Researcher: The target is a MazF family transcriptional regulator: MPYTRGEVVWGPEPFKSVVRPRPWVVLSNEKHPFHGEEYLAATLTTTKRKEVIEIKEEHWIEGGAPKKSYVAPWVIITLKHGDIQEKIGKLKLDFLEKVVEDLKSYISRKND

The starting nanobody, numbered sequentially, is: EVQLVESGGGLVQAGGSLRLSCVASGIIISNKQYAWYRQPPGNERDWVATIFKSFTEYADSVKGRFTVSRDNAKNTLYLQMNSLEPEDTATYYCWDGKNRIWGQGTLVTVSS

Predicted structure:
């Protein structure tokens, strides 16, 4: 069963070979060429800095994170379905609009 | 009907140990995400420990002294607290991340 946009999942750390999972929010939808097998996802972090987007209690539809968490919209990875360990919860889609807008600002320009 | 009930709190002298229990009813304790928090008198609720599958993580202030575990047969989460210090005085809560449910809390008082 494919994961959907806004779902927060425990997935692998991309630069370590250890089995320490970390949370990721699924950004991709069914138009992804490998939807159901692969997903584009942004990381959640507990490290505050001005570029991250705070996740507040009202942003959760389901579940939640144990520590105050933020989305880092520039940390994007392809997650494989088989590497996802568990769903933690789901974030509101209007919250994700901010994440997507910030991500776009890092990779596209209005006047290119 | 879904409840988490903490127990095992009480008065203990510094250097002592306590084991807290969190018994679930209406749900089955599983390999999903669970956590312990504590709320010192007059302060905000602080994260203490998380357990998810075989992964555990601890706040720096309790590392090496506290151990979170679960016993699926007893439908119970545990927090083993060793080498207790007066600053560990708090009401301790367990949390089920998937269902967004808190327990009622159990008071731990550590005297010097």
């Amino acid at each position: 069963m494919p994961y959907t946009r806004g779902e927060v999942v425990w997935g692998p750390e991309p630069f370590k070979s250890v089995v320490r999972p970390r949370p990721w929010v699924v950004l991709s939808n069914e138009k992804h060429p490998f939807h159901g097998e692969e997903y584009l996802a942004a990381t959640l972090t507990t490290t505050k800095r001005k570029e991250v987007i705070e996740i507040k209690e009202e942003h959760w539809i389901e579940g939640g994170a144990p520590k105050k968490s933020y989305v880092a919209p520039w940390v994007i990875i392809t997650l494989k379905h088989g590497d996802i360990q568990e769903k933690i919860g789901k974030l509101k889609l209007d919250f994700l609009e901010k994440v997507v807008e910030d991500l776009k600002s890092y990779i596209s320009r209005k006047n290119d | 009907e879904v409840q988490l009930v903490e127990s095992g709190g009480g008065l203990v002298q510094a250097g002592g140990s306590l084991r807290l229990s969190c018994v679930a009813s209406g749900i089955i304790i599983s390999n999903k995400q669970y956590a312990w928090y504590r709320q010192p008198p007059g302060n905000e609720r602080d994260w203490v420990a998380t357990i998810f599958k075989s992964f555990t993580e601890y706040a720096d202030s309790v590392k090496g002294r506290f151990t979170v575990s679960r016993d699926n047969a007893k439908n119970t989460l545990y927090l083993q607290m060793n080498s207790l210090e007066p600053e560990d005085t708090a009401t301790y809560y367990c949390w089920d991340g998937k269902n967004r449910i808190w327990g009622q809390g159990t008071l731990v008082t550590v005297s010097s």

Modeller: All structures and binding outcomes here are computed predictions, not measurements.

Researcher: What does G97->D do in the binder's CDR3?

Modeller: Predicted affinity decreases sharply. G97 grazes target G63, G64 and I88, whereas the aspartate variant has no reliable placement. A negative charge probably sits poorly beside the backbone carbonyls there.

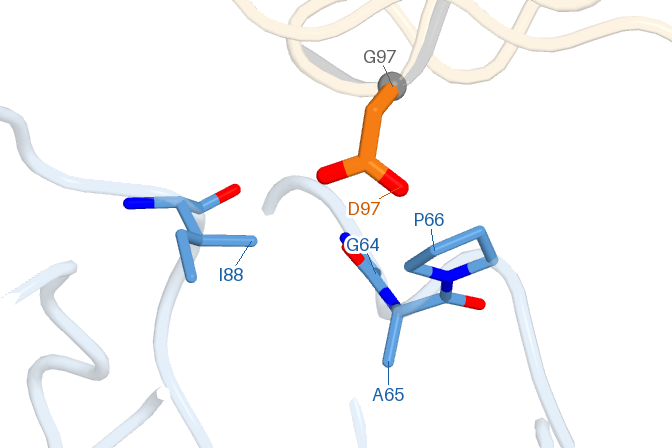
G97->D overlaid on the earlier pose near target G64, A65, P66 and I88, with the old residue gray, the new orange and the target blue. These views use one predicted model apiece and draw its polar contacts as dashes; the text goes by what most predictions agree on, which may be fewer bonds.

Researcher: From the start again, what about F52->W, K53->S and F55->I in CDR2, with K98->E in CDR3?

Modeller: Computed binding goes down. Binder F52 originally rests against target W10, Q85 and E86, and binder F55 against target P21. The variant's position is uncertain, so contacts cannot single out a cause.

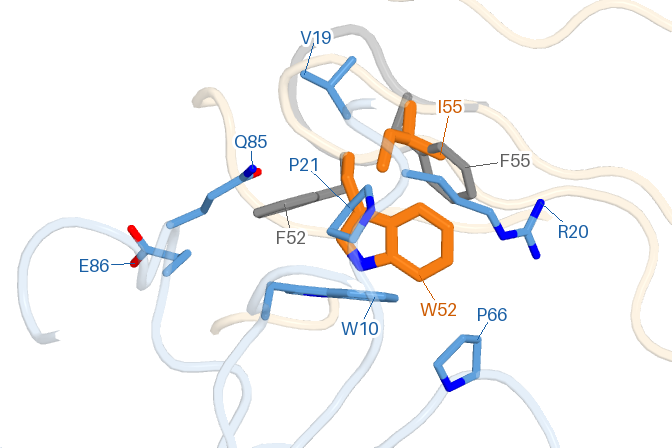
F52->W and F55->I overlaid on the earlier pose, near target W10, P21, Q85 and E86.

Researcher: And K32->R in CDR1, with F55->Y?

Modeller: Predicted affinity is about unchanged, so the starting design stays. Binder residue 32 loses its salt bridge to target E86, while the tyrosine keeps target P21 and adds R20. These effects may offset each other.

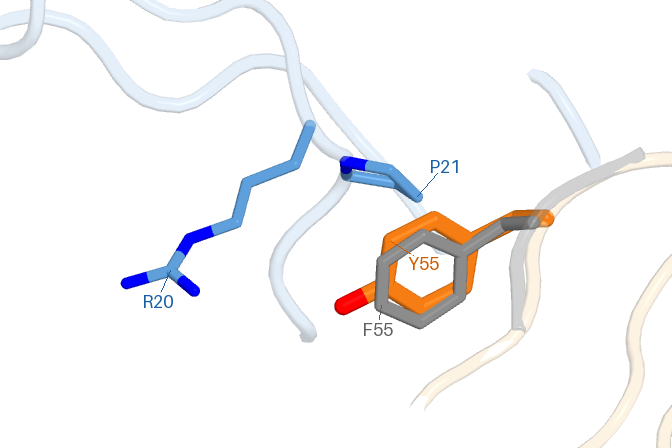
F55->Y beside target R20 and P21.

Researcher: What happens with F52->M and K98->M?

Modeller: Predicted affinity increases greatly, making this the running best. Where K98 only brushes target G63, M98 forms a backbone hydrogen bond with it and lies against target E62, K87 and I88. An uncharged, flexible chain plausibly settles there more easily. M52 keeps target W10 and E86 but leaves Q85, and binder K32 loses its salt bridge. Neither substitution is isolated, so the gain belongs to the pair.

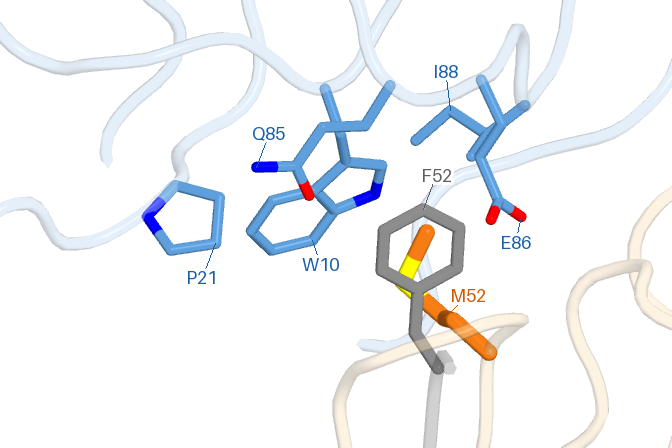
F52->M among target W10, P21, Q85, E86 and I88.

Researcher: Keeping both methionines, what about A35->L, T50->Q, S54->L and G97->D?

Modeller: By the model, this is far less likely to bind, and no dependable pose emerges. Binder A35 and T50 sit just beside target P66, and binder S54 beside target Q85, so larger side chains might crowd them. G97->D, already harmful alone, could also explain it.

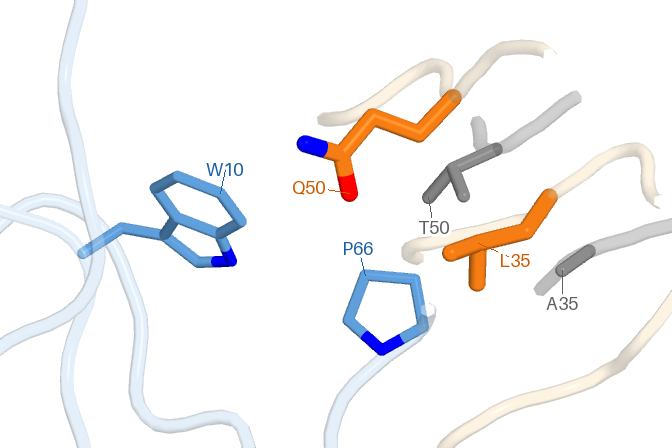
T50->Q and A35->L near target W10 and P66.

Researcher: How do S54->N, F55->Y, G97->L and R100->I fare?

Modeller: Computed binding drops steeply, with no trustworthy placement. Isoleucine cannot reproduce the salt bridge from binder R100 to target E57, and leucine may fit badly beside target G63 and G64. Both explanations are inferences.

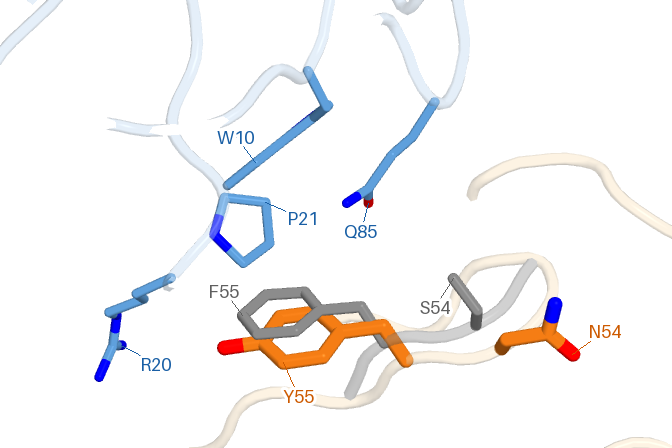
F55->Y and S54->N overlaid on the earlier pose, near target W10, R20, P21 and Q85.

Researcher: What about T50->V with M98->L?

Modeller: The pair is expected to reduce affinity greatly. V50 gains packing against target P66, but L98, while keeping target E62 and G63, loses K87 and I88. Branched leucine may lack methionine's reach toward that strand, though the valine could share the blame.

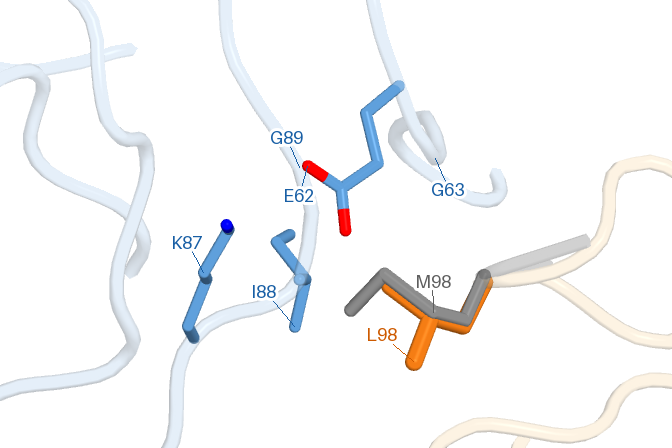
M98->L beside target E62, G63, K87, I88 and G89.

Researcher: And K53->R alone?

Modeller: Computed binding holds about level, and the running best stands. Either residue hydrogen bonds to target E86 through its backbone, which may explain why the side chain matters little.

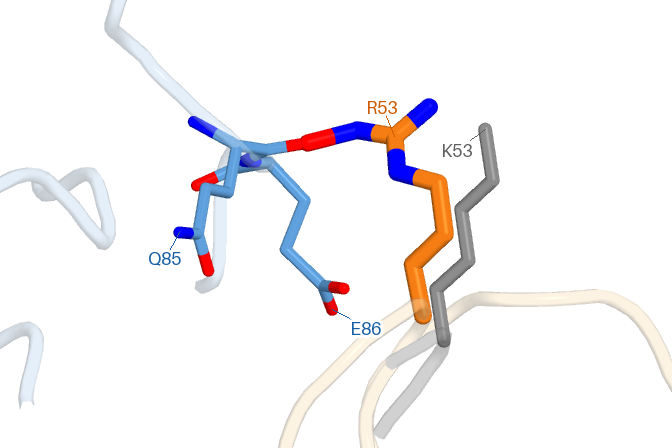
K53->R beside target Q85 and E86.

Researcher: What follows from G97->S and R100->Q?

Modeller: Predicted affinity decreases. S97 adds hydrogen bonds to the backbone of target G64 and I88. Q100 retains target G63 but gives up the salt bridge to target E57, a loss that seems to outweigh the new bonds.

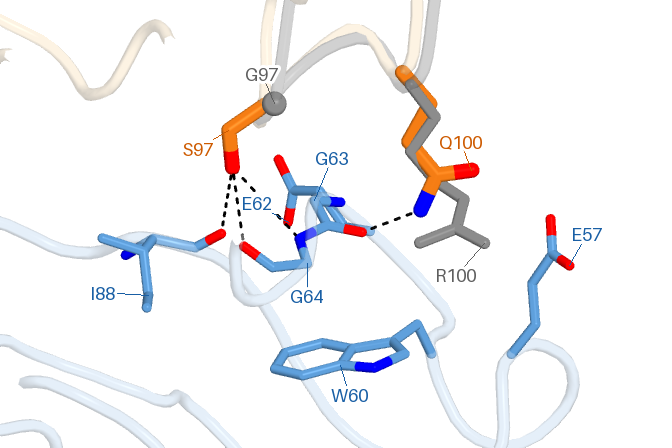
R100->Q and G97->S near target E57, G63, G64 and I88.

Researcher: Suppose the step combines F55->L, W95->M, G97->E and R100->S?

Modeller: The model finds binding much less likely and cannot place the variant confidently. The substitutions remove one aromatic ring from target W10 and P21, another from target G64, A65 and P66, and the charge facing target E57. They also put an acid at binder position 97. Any of these could contribute.

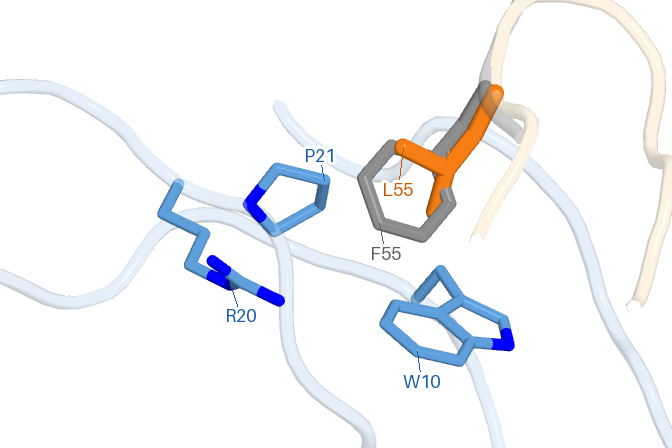
F55->L overlaid on the earlier pose, near target W10, R20 and P21.

Researcher: What about M52->I, K53->R, E57->D and G97->N in the binder?

Modeller: Computed binding goes up, and all four enter the running best. I52 adds target I88, while R53 and binder K32 both gain salt bridges to target E86. N97 hydrogen bonds to the backbone of target G64 and I88. Asparagine is about aspartate's size but is neutral and can donate hydrogen bonds, suggesting that size was not aspartate's problem. D57 loses salt bridges to target R20 and K67, so not every substitution necessarily helps.

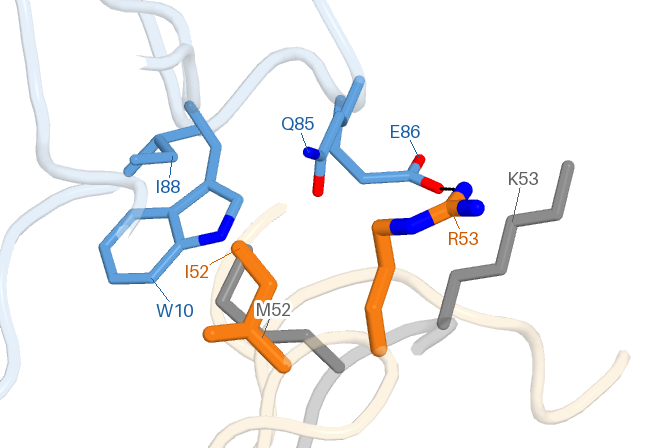
M52->I and K53->R near target W10, Q85, E86 and I88.

Researcher: From there, how do K32->R, Y34->M, F55->Y and R100->K do?

Modeller: They are expected to reduce affinity. R32 loses the bridge to target E86, and Y55 trades target W10 for P21. K100 still pairs with target E57 but drops the hydrogen bond to target G63. Binder Q33 and Y37 also lose packing against target P66. Binder residue 34 has no stable target contact either way.

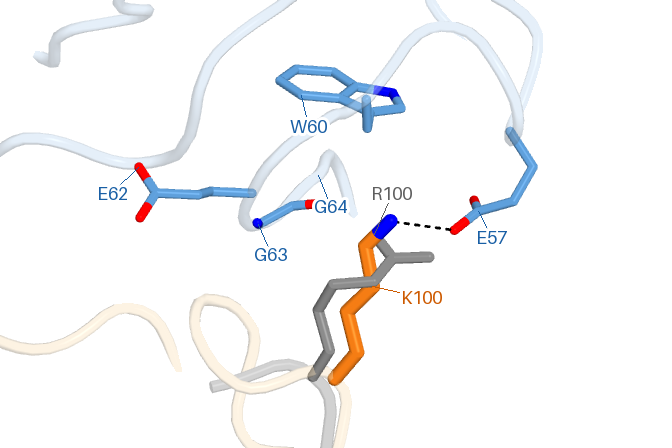
R100->K near target E57, W60, E62, G63 and G64.

Researcher: What does Q33->M do in CDR1?

Modeller: Predicted affinity increases, and the substitution is carried forward. Glutamine rests against target P66, whereas methionine spans target W10, P66 and I88. A flexible, nonpolar side chain appears to suit this hydrophobic patch better than a polar amide.

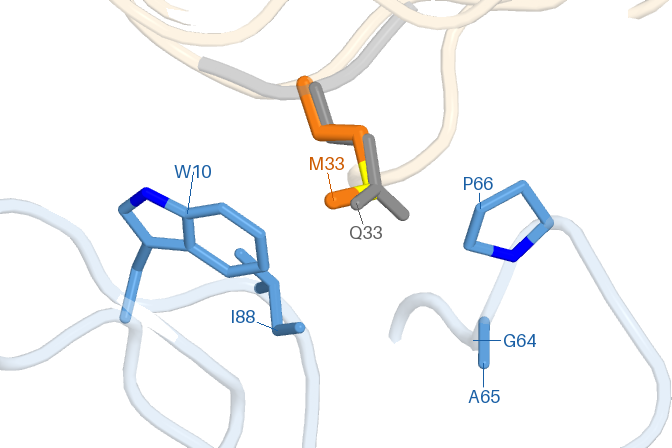
Q33->M among target W10, G64, A65, P66 and I88.

Researcher: And D57->W in the binder's CDR2?

Modeller: Computed binding falls. In the running best, D57 does form a salt bridge with target K67. Tryptophan exchanges it for packing against target W10 and R20, while binder F55 shifts from target W10 to P21. The added surface apparently does not repay those losses.

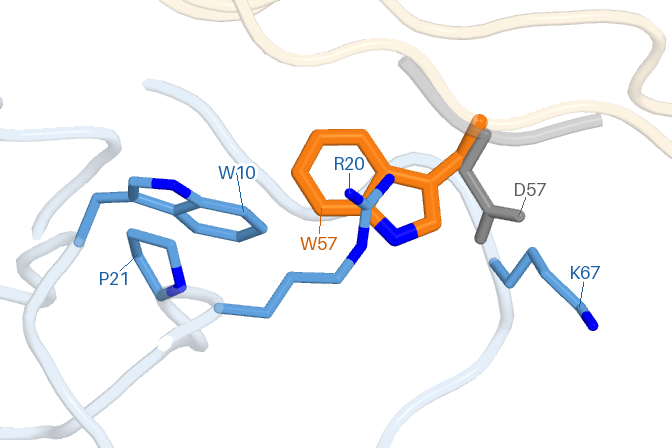
D57->W near target W10, R20, P21 and K67.

Researcher: How about R53->N?

Modeller: Predicted affinity stays much the same, so arginine remains. Asparagine replaces packing against target Q85 and E86, and the E86 salt bridge, with a hydrogen bond to Q85. That bridge looks dispensable, perhaps because binder K32 also pairs with target E86.

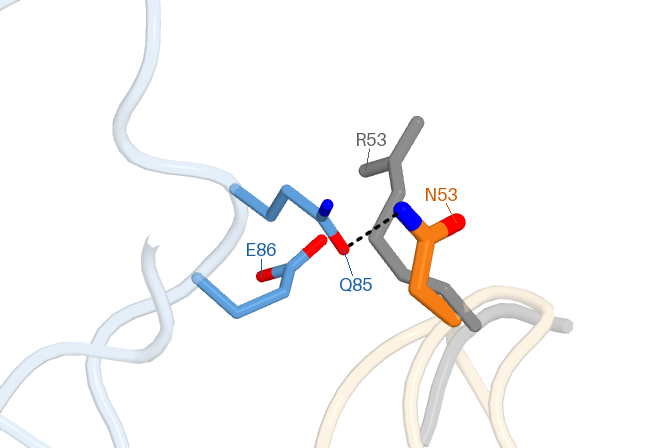
R53->N beside target Q85 and E86.

Researcher: What does F55->L do alone?

Modeller: It makes binding less likely, by the model. Phenylalanine lies against target W10, while leucine meets target P21 and Q85 instead. Losing the contact between aromatic rings is a plausible cause.

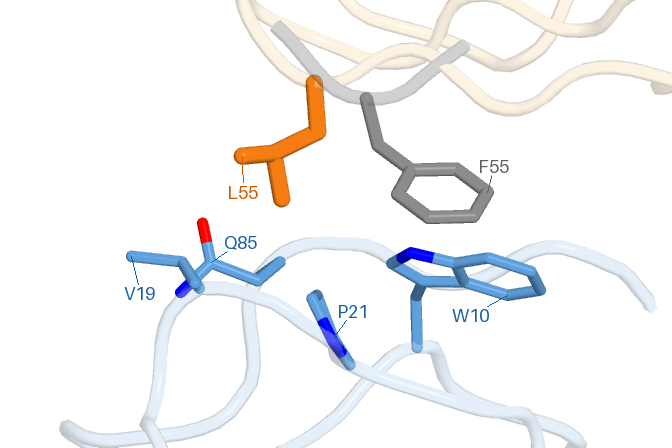
F55->L near target W10, V19, P21 and Q85.

Researcher: Which design is best overall?

Modeller: The one carrying Q33->M, F52->I, K53->R, E57->D, G97->N and K98->M, with a confidently modelled interface and predicted binding far above the start: EVQLVESGGGLVQAGGSLRLSCVASGIIISNKMYAWYRQPPGNERDWVATIIRSFTDYADSVKGRFTVSRDNAKNTLYLQMNSLEPEDTATYYCWDNMNRIWGQGTLVTVSS

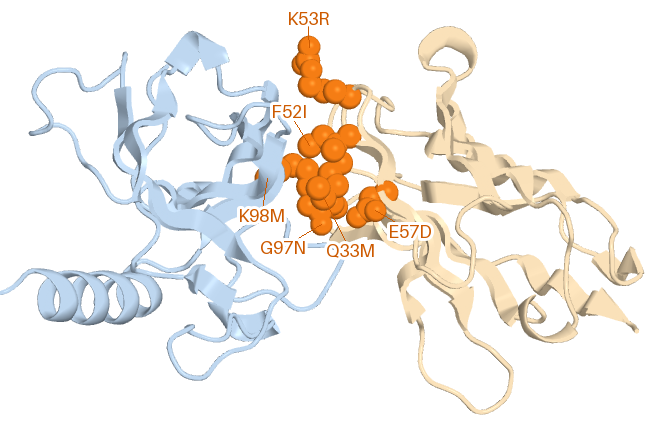
The final complex, with the target pale blue, the binder pale orange and side chains that differ from the start as orange spheres.

Researcher: What does this target want from a binder?

Modeller: The predictions favor nonpolar cover over target W10, P66 and I88. Binder M33 has the clearest support, alongside I52 and aromatic F55, while framework Y37 and W47, never varied, also meet target P66. In CDR3, they favor long, unbranched M98 against target K87 to G89, neutral, polar N97 bonding to the target backbone, and R100 reaching both target E57 and G63, although that evidence comes from combined substitutions. Binder K32 and D57 supply opposite charges to target E86 and K67, while binder position 53 accepts lysine, arginine or asparagine.

In the binder, the predictions argue against aspartate at 97, tryptophan at 57 and leucine at 55, and less certainly against leucine at 98 or replacing R100.